The target is a Knr4/Smi1-like domain-containing protein from Flavobacteriales: MNNFILTEQVVTTLDVSNLEFEIGITLPEKYKEHILRFNGGCPDEKDCFKGKVIAHFYPIKYGKSPLEKTYDRIKDLLPNKFLNFAYDGGGNPFCFNLNDGINYGKIYYCPMDMGEVEPEFLANSFEEFMNGLTEDCDY

The starting binder is an antibody Fv: VH: EVKLLESGGGLVQPGGSQKLSCAASGFYVDVIFMSWVRQAPGKGLEWIGEIKQDGDTINYTPSLKDKFIISRDNAKNTLYLQMSKVRSEDTALYYCARKGSSGSLYWGQGTTLTVSS VL: DIVMTQAAFSNPVTLGTSASISCRSSKSLQNRKSLRYFYWYLQKPGQSPQLLIYQASKRASGVPDRFSSSGSGTDFTLRISRVEAEDVGVYYCAQNAQGPYTFGGGTKLEIK

Predicted structure:
């Protein structure tokens, strides 16, 4: 649907399974489908959701700052089983809630530049999030 | 309360080295982008560079890349600016800044470095 | 590097009247994505710079509605209606649409 640019090397289903094993969390299926097509990179045209610019997705396995490394660094600053998958122009992450139950796969904005993280709900799923991206960040 | 406090300025001789510090409180320096900017006396603002949240991706203004080293100590929640072989034109007020979601800068109070013989 | 050009001084203004501050970029900032990374900062005497405008036209939190910004391409204007004494300072335009982050030379607002 939306094209991505500046992506890292393509990954395999084994690479995704290794990530899930390493972090101990099952990833949403639509997100896994996405990273198999586009490993990291930037949304090309539609990069805004509810006034927030998505600057980059974290790649897995490759790149200077793969998700494995960045998650390990910030996981204790996030709510339990929140996983960073993208970030804005200041480095603030967009996260999944990956706790089992009705909230699994919901997406939050987790700003870290103003002290204690107060997650802001964005979307019910990765598919809703990706389908809701716009070119314009105005309300 | 979010706060940035720069220190380590003062008087240095030409050819010397100096390391400036920026102590952050109310947030963690290793979860967002941090920048250094300087302002020579009576002059405008000059962006020096930024360090991304990963600590390994550091971008500099190209003309300044061989003069400055940006680093940080996550345990002390402190950003650093190292400079060597300082010259009189390095006399300036040095600000650290945190980068907001829009890419805008939010500034500390600055620390003054004076280079004179 | 993109060079941002400003006059060093505004035309002096009478309190309560309008002022305009111009900024010109050496490369066009035409598309919406480039405009996201155009800013205005105010440095009041003895203070650190503070954000006034982001995304070329949006006021930062706490900035009065008498401040507005317009422009695209190479030419940008900050307008201040009903200038007050507290508006005295140096106004900087800035961009990070194409790295490095660059500032204009600053325009000092003068009051008659």
């Amino acid at each position: 649907m939306n094209n991505f640019i500046l992506t890292e090397q393509v990954v395999t289903t084994l690479d995704v399974s290794n990530l899930e094993f390493e972090i101990g969390i099952t990833l949403p299926e639509k997100y896994k489908e996405h990273i198999l097509r586009f490993n990291g990179g930037c949304p090309d045209e539609k990069d805004c959701f509810k006034g927030k610019v998505i600057a980059h997705f974290y790649p897995i396995k490759y790149g200077k700052s793969p998700l494995e490394k960045t998650y390990d660094r910030i996981k204790d600053l996030l709510p339990n089983k929140f996983l960073n998958f993208a970030y804005d122009g200041g480095g603030n992450p967009f996260c999944f809630n990956l706790n089992d139950g009705i909230n699994y796969g919901k997406i939050y904005y987790c700003p870290m530049d103003m002290g204690e993280v107060e997650p802001e709900f964005l979307a019910n799923s990765f598919e809703e999030f990706m389908n809701g991206l716009t070119e314009d960040c105005d309300y | 309360e979010v706060k940035l406090l720069e220190s380590g300025g003062g008087l240095v001789q030409p050819g010397g080295s100096q390391k400036l510090s920026c102590a952050a409180s109310g947030f963690y320096v290793d979860v967002i982008f941090m920048s250094w900017v300087r302002q020579a006396p009576g002059k405008g603002l000059e962006w020096i560079g930024e360090i991304k949240q990963d600590g390994d991706t550091i971008n500099y203004t190209p003309s300044l890349k061989d003069k400055f080293i940006i680093s940080r100590d996550n345990a002390k929640n402190t950003l650093y600016l190292q400079m060597s072989k300082v010259r009189s034109e390095d006399t300036a007020l040095y600000y650290c800044a945190r980068k907001g979601s829009s890419g805008s800068l939010y500034w500390g109070q600055g620390t003054t470095l004076t280079v004179s013989s | 590097d993109i060079v941002m050009t400003q006059a060093a001084f505004s035309n002096p203004v009478t309190l309560g009247t309008s002022a305009s501050i111009s900024c010109r970029s050496s490369k066009s900032l035409q598309n919406r994505k480039s405009l996201r990374y155009f800013y205005w900062y105010l440095q009041k005497p003895g203070q650190s710079p503070q954000l006034l405008i982001y995304q070329a036209s949006k006021r930062a939190s706490g900035v009065p509605d008498r401040f507005s910004s317009s422009g695209s391409g190479t030419d940008f204007t900050l307008r201040i209606s009903r200038v007050e004494a507290e508006d005295v300072g140096v106004y900087y335009c800035a961009q990070n649409a194409q790295g490095p982050y660059t500032f204009g030379g600053g325009t000092k607002l003068e009051i008659k």

The site centers on a target segment running from Tyr87 through Gly89, Gly90 and Gly91, where the lack of glycine side chains leaves backbone accessible. The heavy chain covers this segment, Met112 and Asp113, and a helix bearing Lys69, Arg73 and Leu77. The light chain faces Val53 and the acidic Asp47, Asp136 and Asp138.

Binder residues carry H: or L: for the heavy or light chain, target residues have no prefix, and numbering is sequential along each chain. All structures and outcomes here come from computation, not measurement. Each step makes several swaps in the reference, the best design so far.

Step 1 is H:p.Gly100Phe + L:p.Tyr37Glu. The glycine, in CDR-H3, grazes Gly89, Gly90 and Asp113, while the tyrosine, in CDR-L1, just reaches Val53. The pair is predicted to weaken binding greatly. The phenylalanine makes no firmer contact, the glutamate finds no steady partner, and L:Lys58 loses its salt bridge to Asp138. A poorly accommodated ring or an added negative charge near an acidic surface could be responsible.

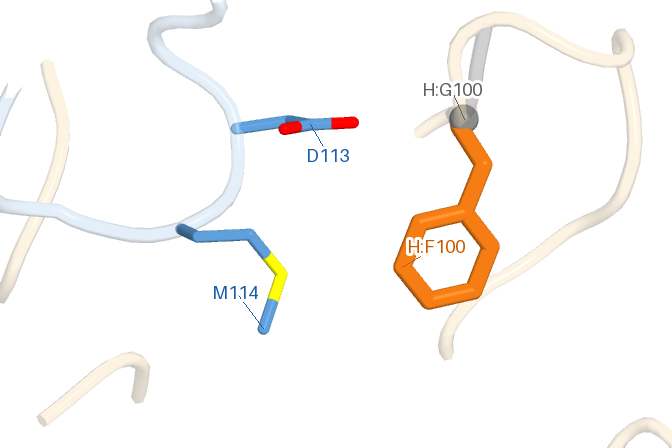
H:p.Gly100Phe near Asp113 and Met114, with the old side chain gray, the new one orange and target residues blue. Dashes in these pictures mark polar contacts in a single prediction; the discussion ignores those that don't recur across predictions.

Step 2, L:p.Arg32Lys + L:p.Arg36Lys, alters CDR-L1. L:Arg32 pairs with Asp136, and L:Arg36 pairs with Asp47, rests on Val53 and hydrogen-bonds to the Glu135 backbone. The variant comes out ahead in the prediction and becomes the reference. The lysines preserve these interactions, and L:Lys36 also lies against Asp47 and Cys137, although L:Lys33 lets go of Asp44 and Glu45. Lysine's smaller charged tip may fit this patch more closely.

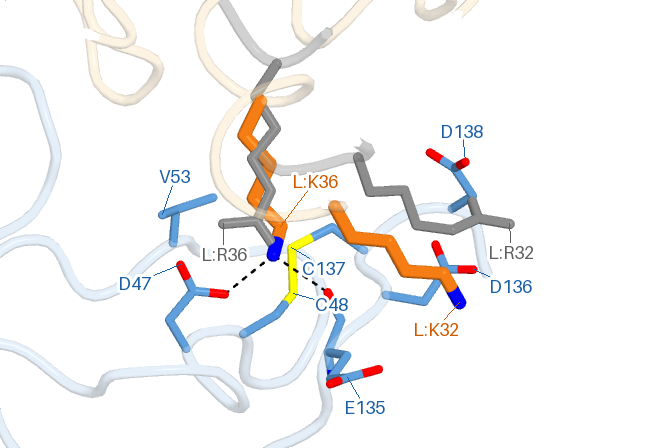
L:p.Arg32Lys + L:p.Arg36Lys with Asp47, Val53, Glu135, Asp136 and Cys137.

Step 3 tries H:p.Ile32Pro + L:p.Ser57Thr. The isoleucine, in CDR-H1, sits against Met112 and Asp113; the serine, in CDR-L2, has no lasting contact. A large predicted loss follows. Proline only brushes Gly90 and Asp113, the threonine stays unengaged, and H:Phe33 comes away from Gly89. Proline probably gives up useful packing and may also distort the loop.

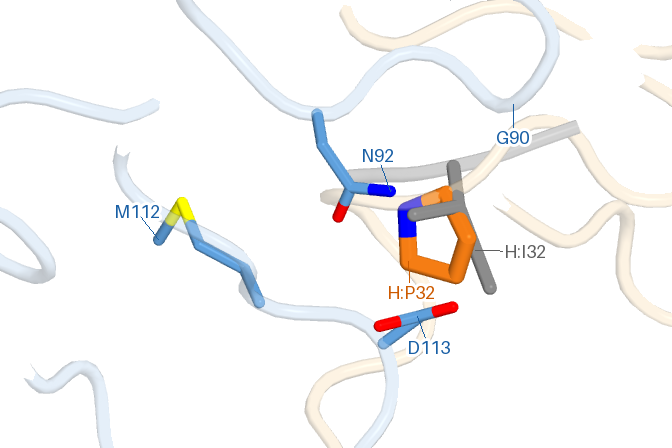
H:p.Ile32Pro beside Gly90, Asn92, Met112 and Asp113.

Step 4 combines H:p.Ile32Thr + H:p.Thr57Arg + L:p.Tyr37Arg. Besides the same isoleucine, it replaces light contacts from H:Thr57 to Lys64 and Ser65, and from L:Tyr37 to Val53 and Ala55. It is computed to be strongly unfavorable. H:Thr32 no longer packs against Met112, H:Arg57 lies along Lys64, and L:Arg37 merely skims Ala55. Threonine may be too short and polar for the methionine, though either arginine could share the cost.

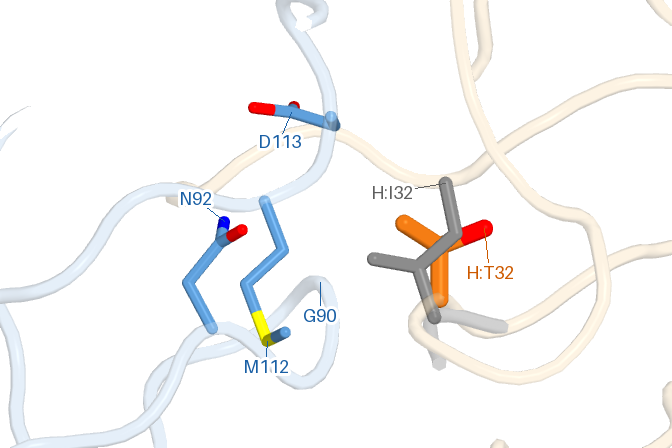
H:p.Ile32Thr with Gly90, Asn92, Met112 and Asp113.

Step 5 is H:p.Asp56Glu + H:p.Gly100Phe + L:p.Ser57Arg. In the reference, the aspartate pairs with Lys69, the glycine shares a backbone hydrogen bond with Gly90, and the serine has no partner. The variant falls far behind in the prediction. Both interactions survive and the arginine adds none, while H:Val2 leaves Met114. These contacts do not explain so large a loss, but H:Phe100 has now appeared in two.

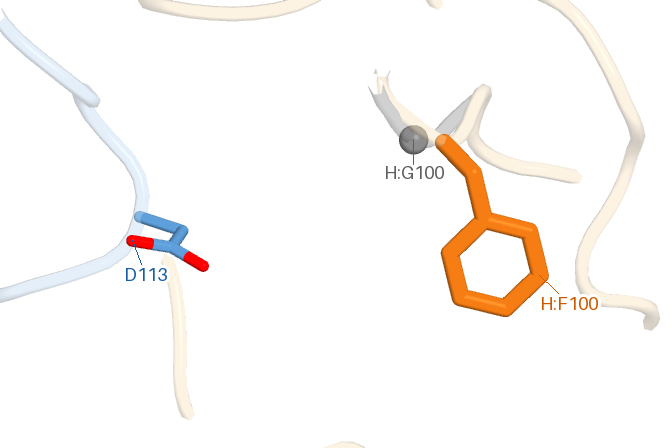
H:p.Gly100Phe next to Asp113.

Step 6 introduces H:p.Phe27Met + H:p.Ile32Glu + H:p.Ser101His. The phenylalanine touches Asp113, the isoleucine touches Met112 and Asp113, and the serine bonds backbone to backbone with Gly89. Predicted binding weakens sharply. The complex cannot be modelled with confidence, so no new contacts can be assigned. Repulsion between H:Glu32 and Asp113 is one possibility.

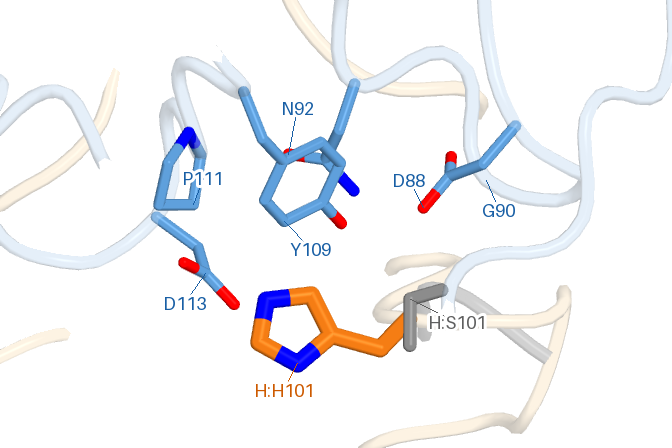
H:p.Ser101His with Asp88, Gly90, Asn92, Tyr109 and Asp113.

In step 7, H:p.Ile32Tyr + L:p.Gln55Phe replaces the isoleucine on Met112 and Asp113 and a glutamine at the edge of Val53 and Cys137. The result is a large predicted loss. Yet the tyrosine meets Asn92 and Met112 and hydrogen-bonds to Asp113 and the Met112 backbone, while the phenylalanine covers Val53 and Cys137. Elsewhere, H:Phe33 loses Gly89, L:Lys36 loses Val53 and H:Val2 loses Met114. The rings may win their contacts by displacing other parts of the binder.

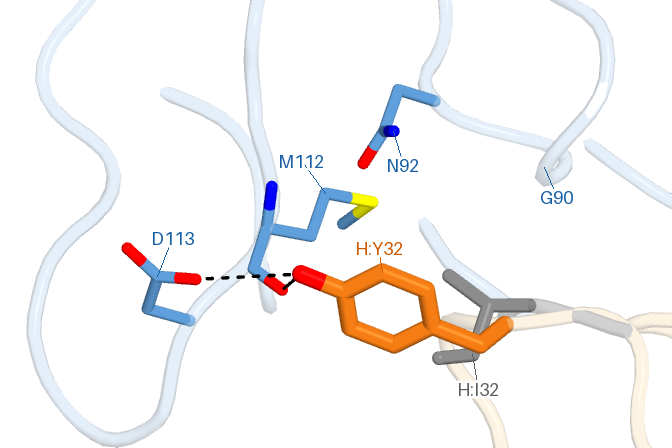
H:p.Ile32Tyr among Gly90, Asn92, Met112 and Asp113.

Step 8 applies H:p.Tyr28His + H:p.Val31Ala + H:p.Ile32Leu, all in CDR-H1. The tyrosine rests on Leu77, the valine on Met112, and the isoleucine on Met112 and Asp113. The set is predicted to strengthen binding, and all three swaps enter the reference. Each new residue keeps the same partners; L:Lys58 regains its bridge to Asp138, and H:Val2 leaves Met114. Leucine's different branching may improve the fit, but the contacts single out no swap.

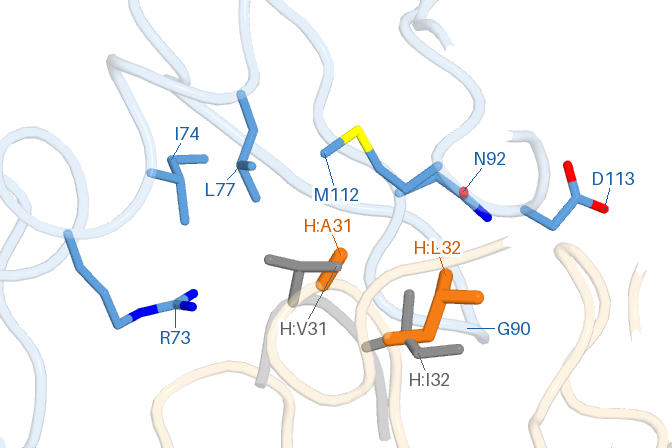
H:p.Val31Ala + H:p.Ile32Leu with Leu77, Gly90, Met112 and Asp113.

Step 9 is H:p.Asp30Thr + H:p.Leu32Gly + L:p.Tyr37Thr. The aspartate holds Arg73 by a salt bridge and a backbone hydrogen bond, the leucine lies on Met112 and Asp113, and the tyrosine grazes Val53 and Ala55. The variant comes out behind in the prediction. H:Thr30 only skims Ile74 and Leu77, H:Gly32 just reaches Gly90, and L:Thr37 has no stable contact. Lost packing against Met112 is a plausible cause, as with proline and threonine at H:32.

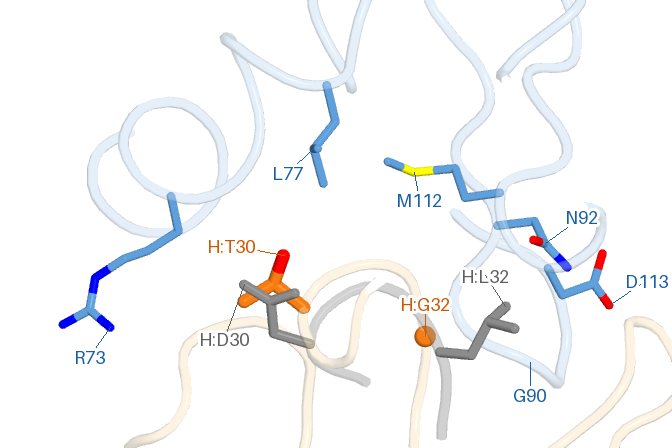
H:p.Asp30Thr + H:p.Leu32Gly with Arg73, Leu77, Met112 and Asp113.

Step 10, H:p.Ala31Ser + H:p.Leu32Phe, changes two residues that touch Met112, the leucine also meeting Asp113. It is computed to be very unfavorable. Both replacements keep those contacts, but H:Gly26 loses its backbone hydrogen bond to Gly115 and H:Phe27 parts from Asp113. Like tyrosine, phenylalanine at H:32 may be bulky enough to unseat its neighbors.

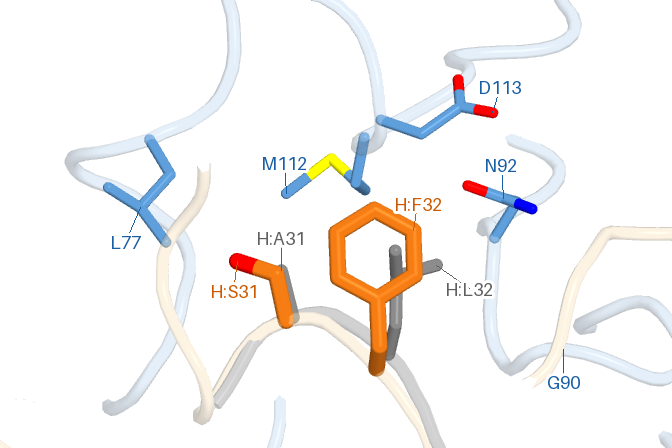
H:p.Ala31Ser + H:p.Leu32Phe near Leu77, Asn92, Met112 and Asp113.

Step 11 makes H:p.Asp30Gly + H:p.Gly103Gln. The aspartate is paired with Arg73, and the glycine lightly touches Gly89 and Gly90. Predicted binding is essentially unchanged, so the reference stands. H:Gly30 scarcely reaches Arg73, while H:Gln103 settles against Gly89. Either the salt bridge contributes little or the glutamine compensates for it.

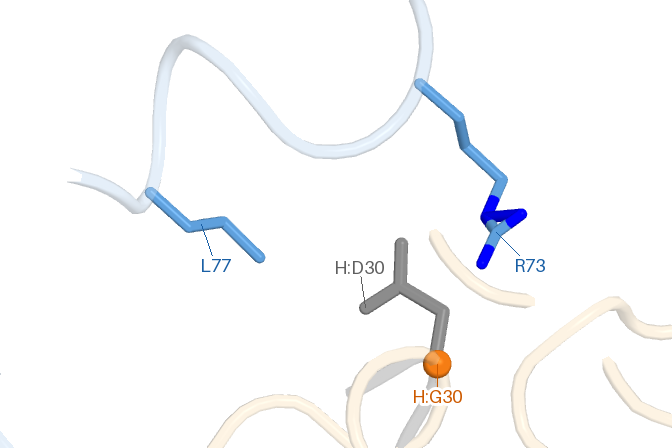
H:p.Asp30Gly beside Arg73 and Leu77.

Step 12 tests H:p.Phe33Arg + L:p.Tyr37Ala. The phenylalanine spans Tyr87, Gly89, Gly90 and Gly91 and bonds backbone to backbone with Gly90; the tyrosine brushes Val53 and Ala55. The predicted loss is large. Arginine retains the hydrogen bond but packs only against Gly90, and alanine makes no steady contact. A flat ring probably suits this exposed backbone better than a flexible, charged chain, although removing the tyrosine may matter too.

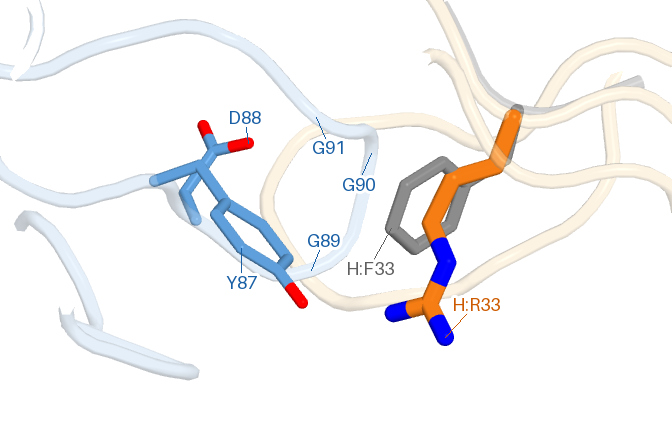
H:p.Phe33Arg with the target segment from Tyr87 to Gly91.

Step 13 is H:p.Gly100Leu + L:p.Tyr37Trp. The glycine has its backbone bond to Gly90, and the tyrosine its marginal contact with Val53 and Ala55. This pair brings a predicted gain and is carried forward. Leucine keeps the bond, while tryptophan lies across Val53, Ala55 and Gly89. H:Gln53 trades Tyr58 for Ile74 and the Gly91 backbone, and H:Arg98 loses its salt bridge to Asp113. The broad indole plausibly covers a nonpolar patch that the other residues tried at L:37 hardly reach, but leucine's share cannot be separated.

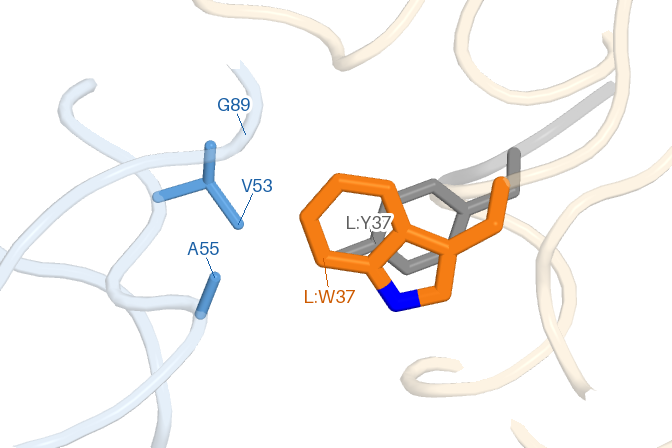
L:p.Tyr37Trp with Val53, Ala55 and Gly89.

Step 14 introduces H:p.Gln53Pro + L:p.Gln98Glu. H:Gln53, in CDR-H2, rests on Ile74 and hydrogen-bonds to the Gly91 backbone, whereas L:Gln98, in CDR-L3, has no regular partner. The change is predicted to weaken binding. Proline only grazes Arg73 and Ile74, and the glutamate remains unengaged. The loss probably reflects proline's short reach and lack of a hydrogen-bond donor.

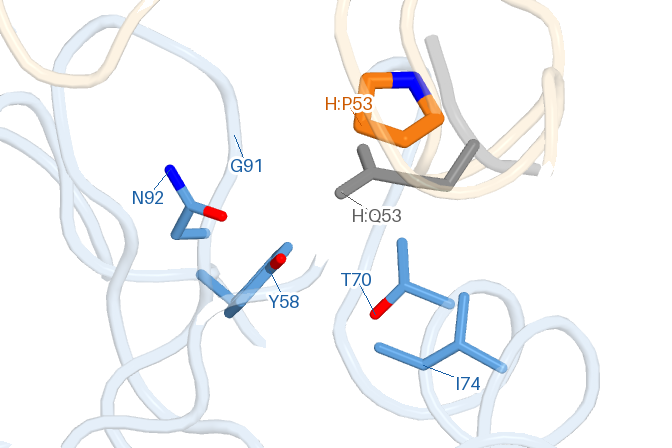
H:p.Gln53Pro near Tyr58, Ile74 and Gly91.

Step 15, H:p.Gln53Pro + H:p.Ser101Asp, replaces that same glutamine on Ile74 and Gly91, along with the serine bonded to the Gly89 backbone. It comes out behind in the prediction. Proline just touches Arg73, and aspartate keeps the backbone bond but brings its charge close to Asp88. Repulsion may add to the loss of the glutamine's contacts.

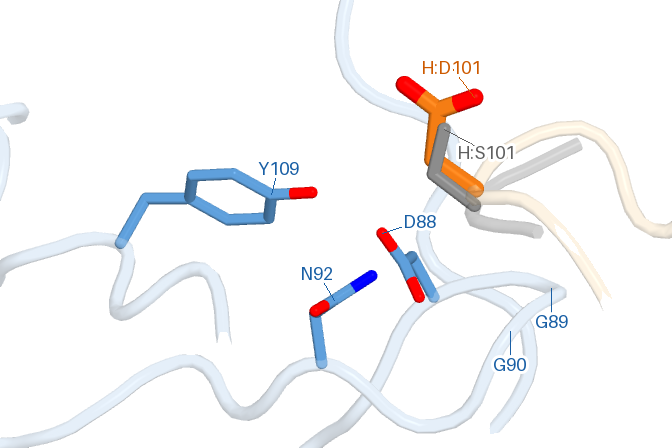
H:p.Ser101Asp beside Asp88, Gly89 and Gly90.

The best design carries the swaps of steps 2, 8 and 13 and is far ahead of the start in the prediction, with a confidently modelled interface: VH: EVKLLESGGGLVQPGGSQKLSCAASGFHVDALFMSWVRQAPGKGLEWIGEIKQDGDTINYTPSLKDKFIISRDNAKNTLYLQMSKVRSEDTALYYCARKLSSGSLYWGQGTTLTVSS VL: DIVMTQAAFSNPVTLGTSASISCRSSKSLQNKKSLKWFYWYLQKPGQSPQLLIYQASKRASGVPDRFSSSGSGTDFTLRISRVEAEDVGVYYCAQNAQGPYTFGGGTKLEIK

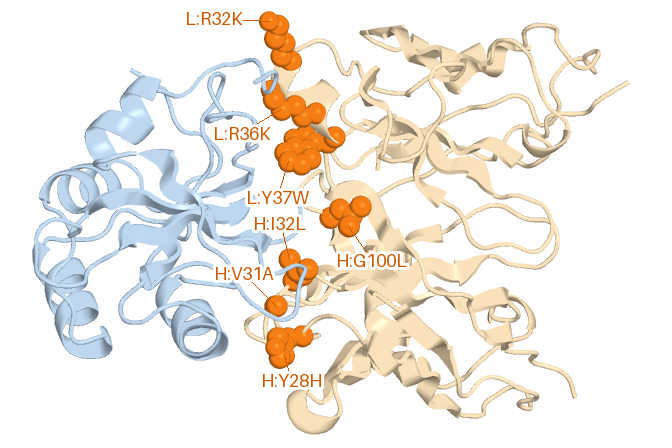
The final complex, with the target pale blue, the binder pale orange and side chains that differ from the start as orange spheres.

The predictions favor a binder that meets the target's glycine segment with a ring and with backbone: H:Phe33 lies over it, while H:33, H:100 and H:101 make main-chain hydrogen bonds to Gly89 or Gly90. Against Met112 and Asp113, they favor a medium aliphatic residue at H:32, with leucine faring best in the company of H:His28 and H:Ala31. H:53 suits a glutamine that reaches Ile74 and Gly91. The light chain does best with tryptophan at L:37 over Val53 and Ala55, tested only alongside H:Leu100, and with lysines facing the acidic edge, where L:Lys33 and L:Lys36 pair with Asp47 and L:Lys58 with Asp138.

Since no swap is tested alone, the cautions are also inferences. The predictions disfavor aromatic, polar or very small residues and proline at H:32, arginine at H:33, proline at H:53, phenylalanine at H:100, an acid at H:101 beside Asp88, and small or charged residues at L:37.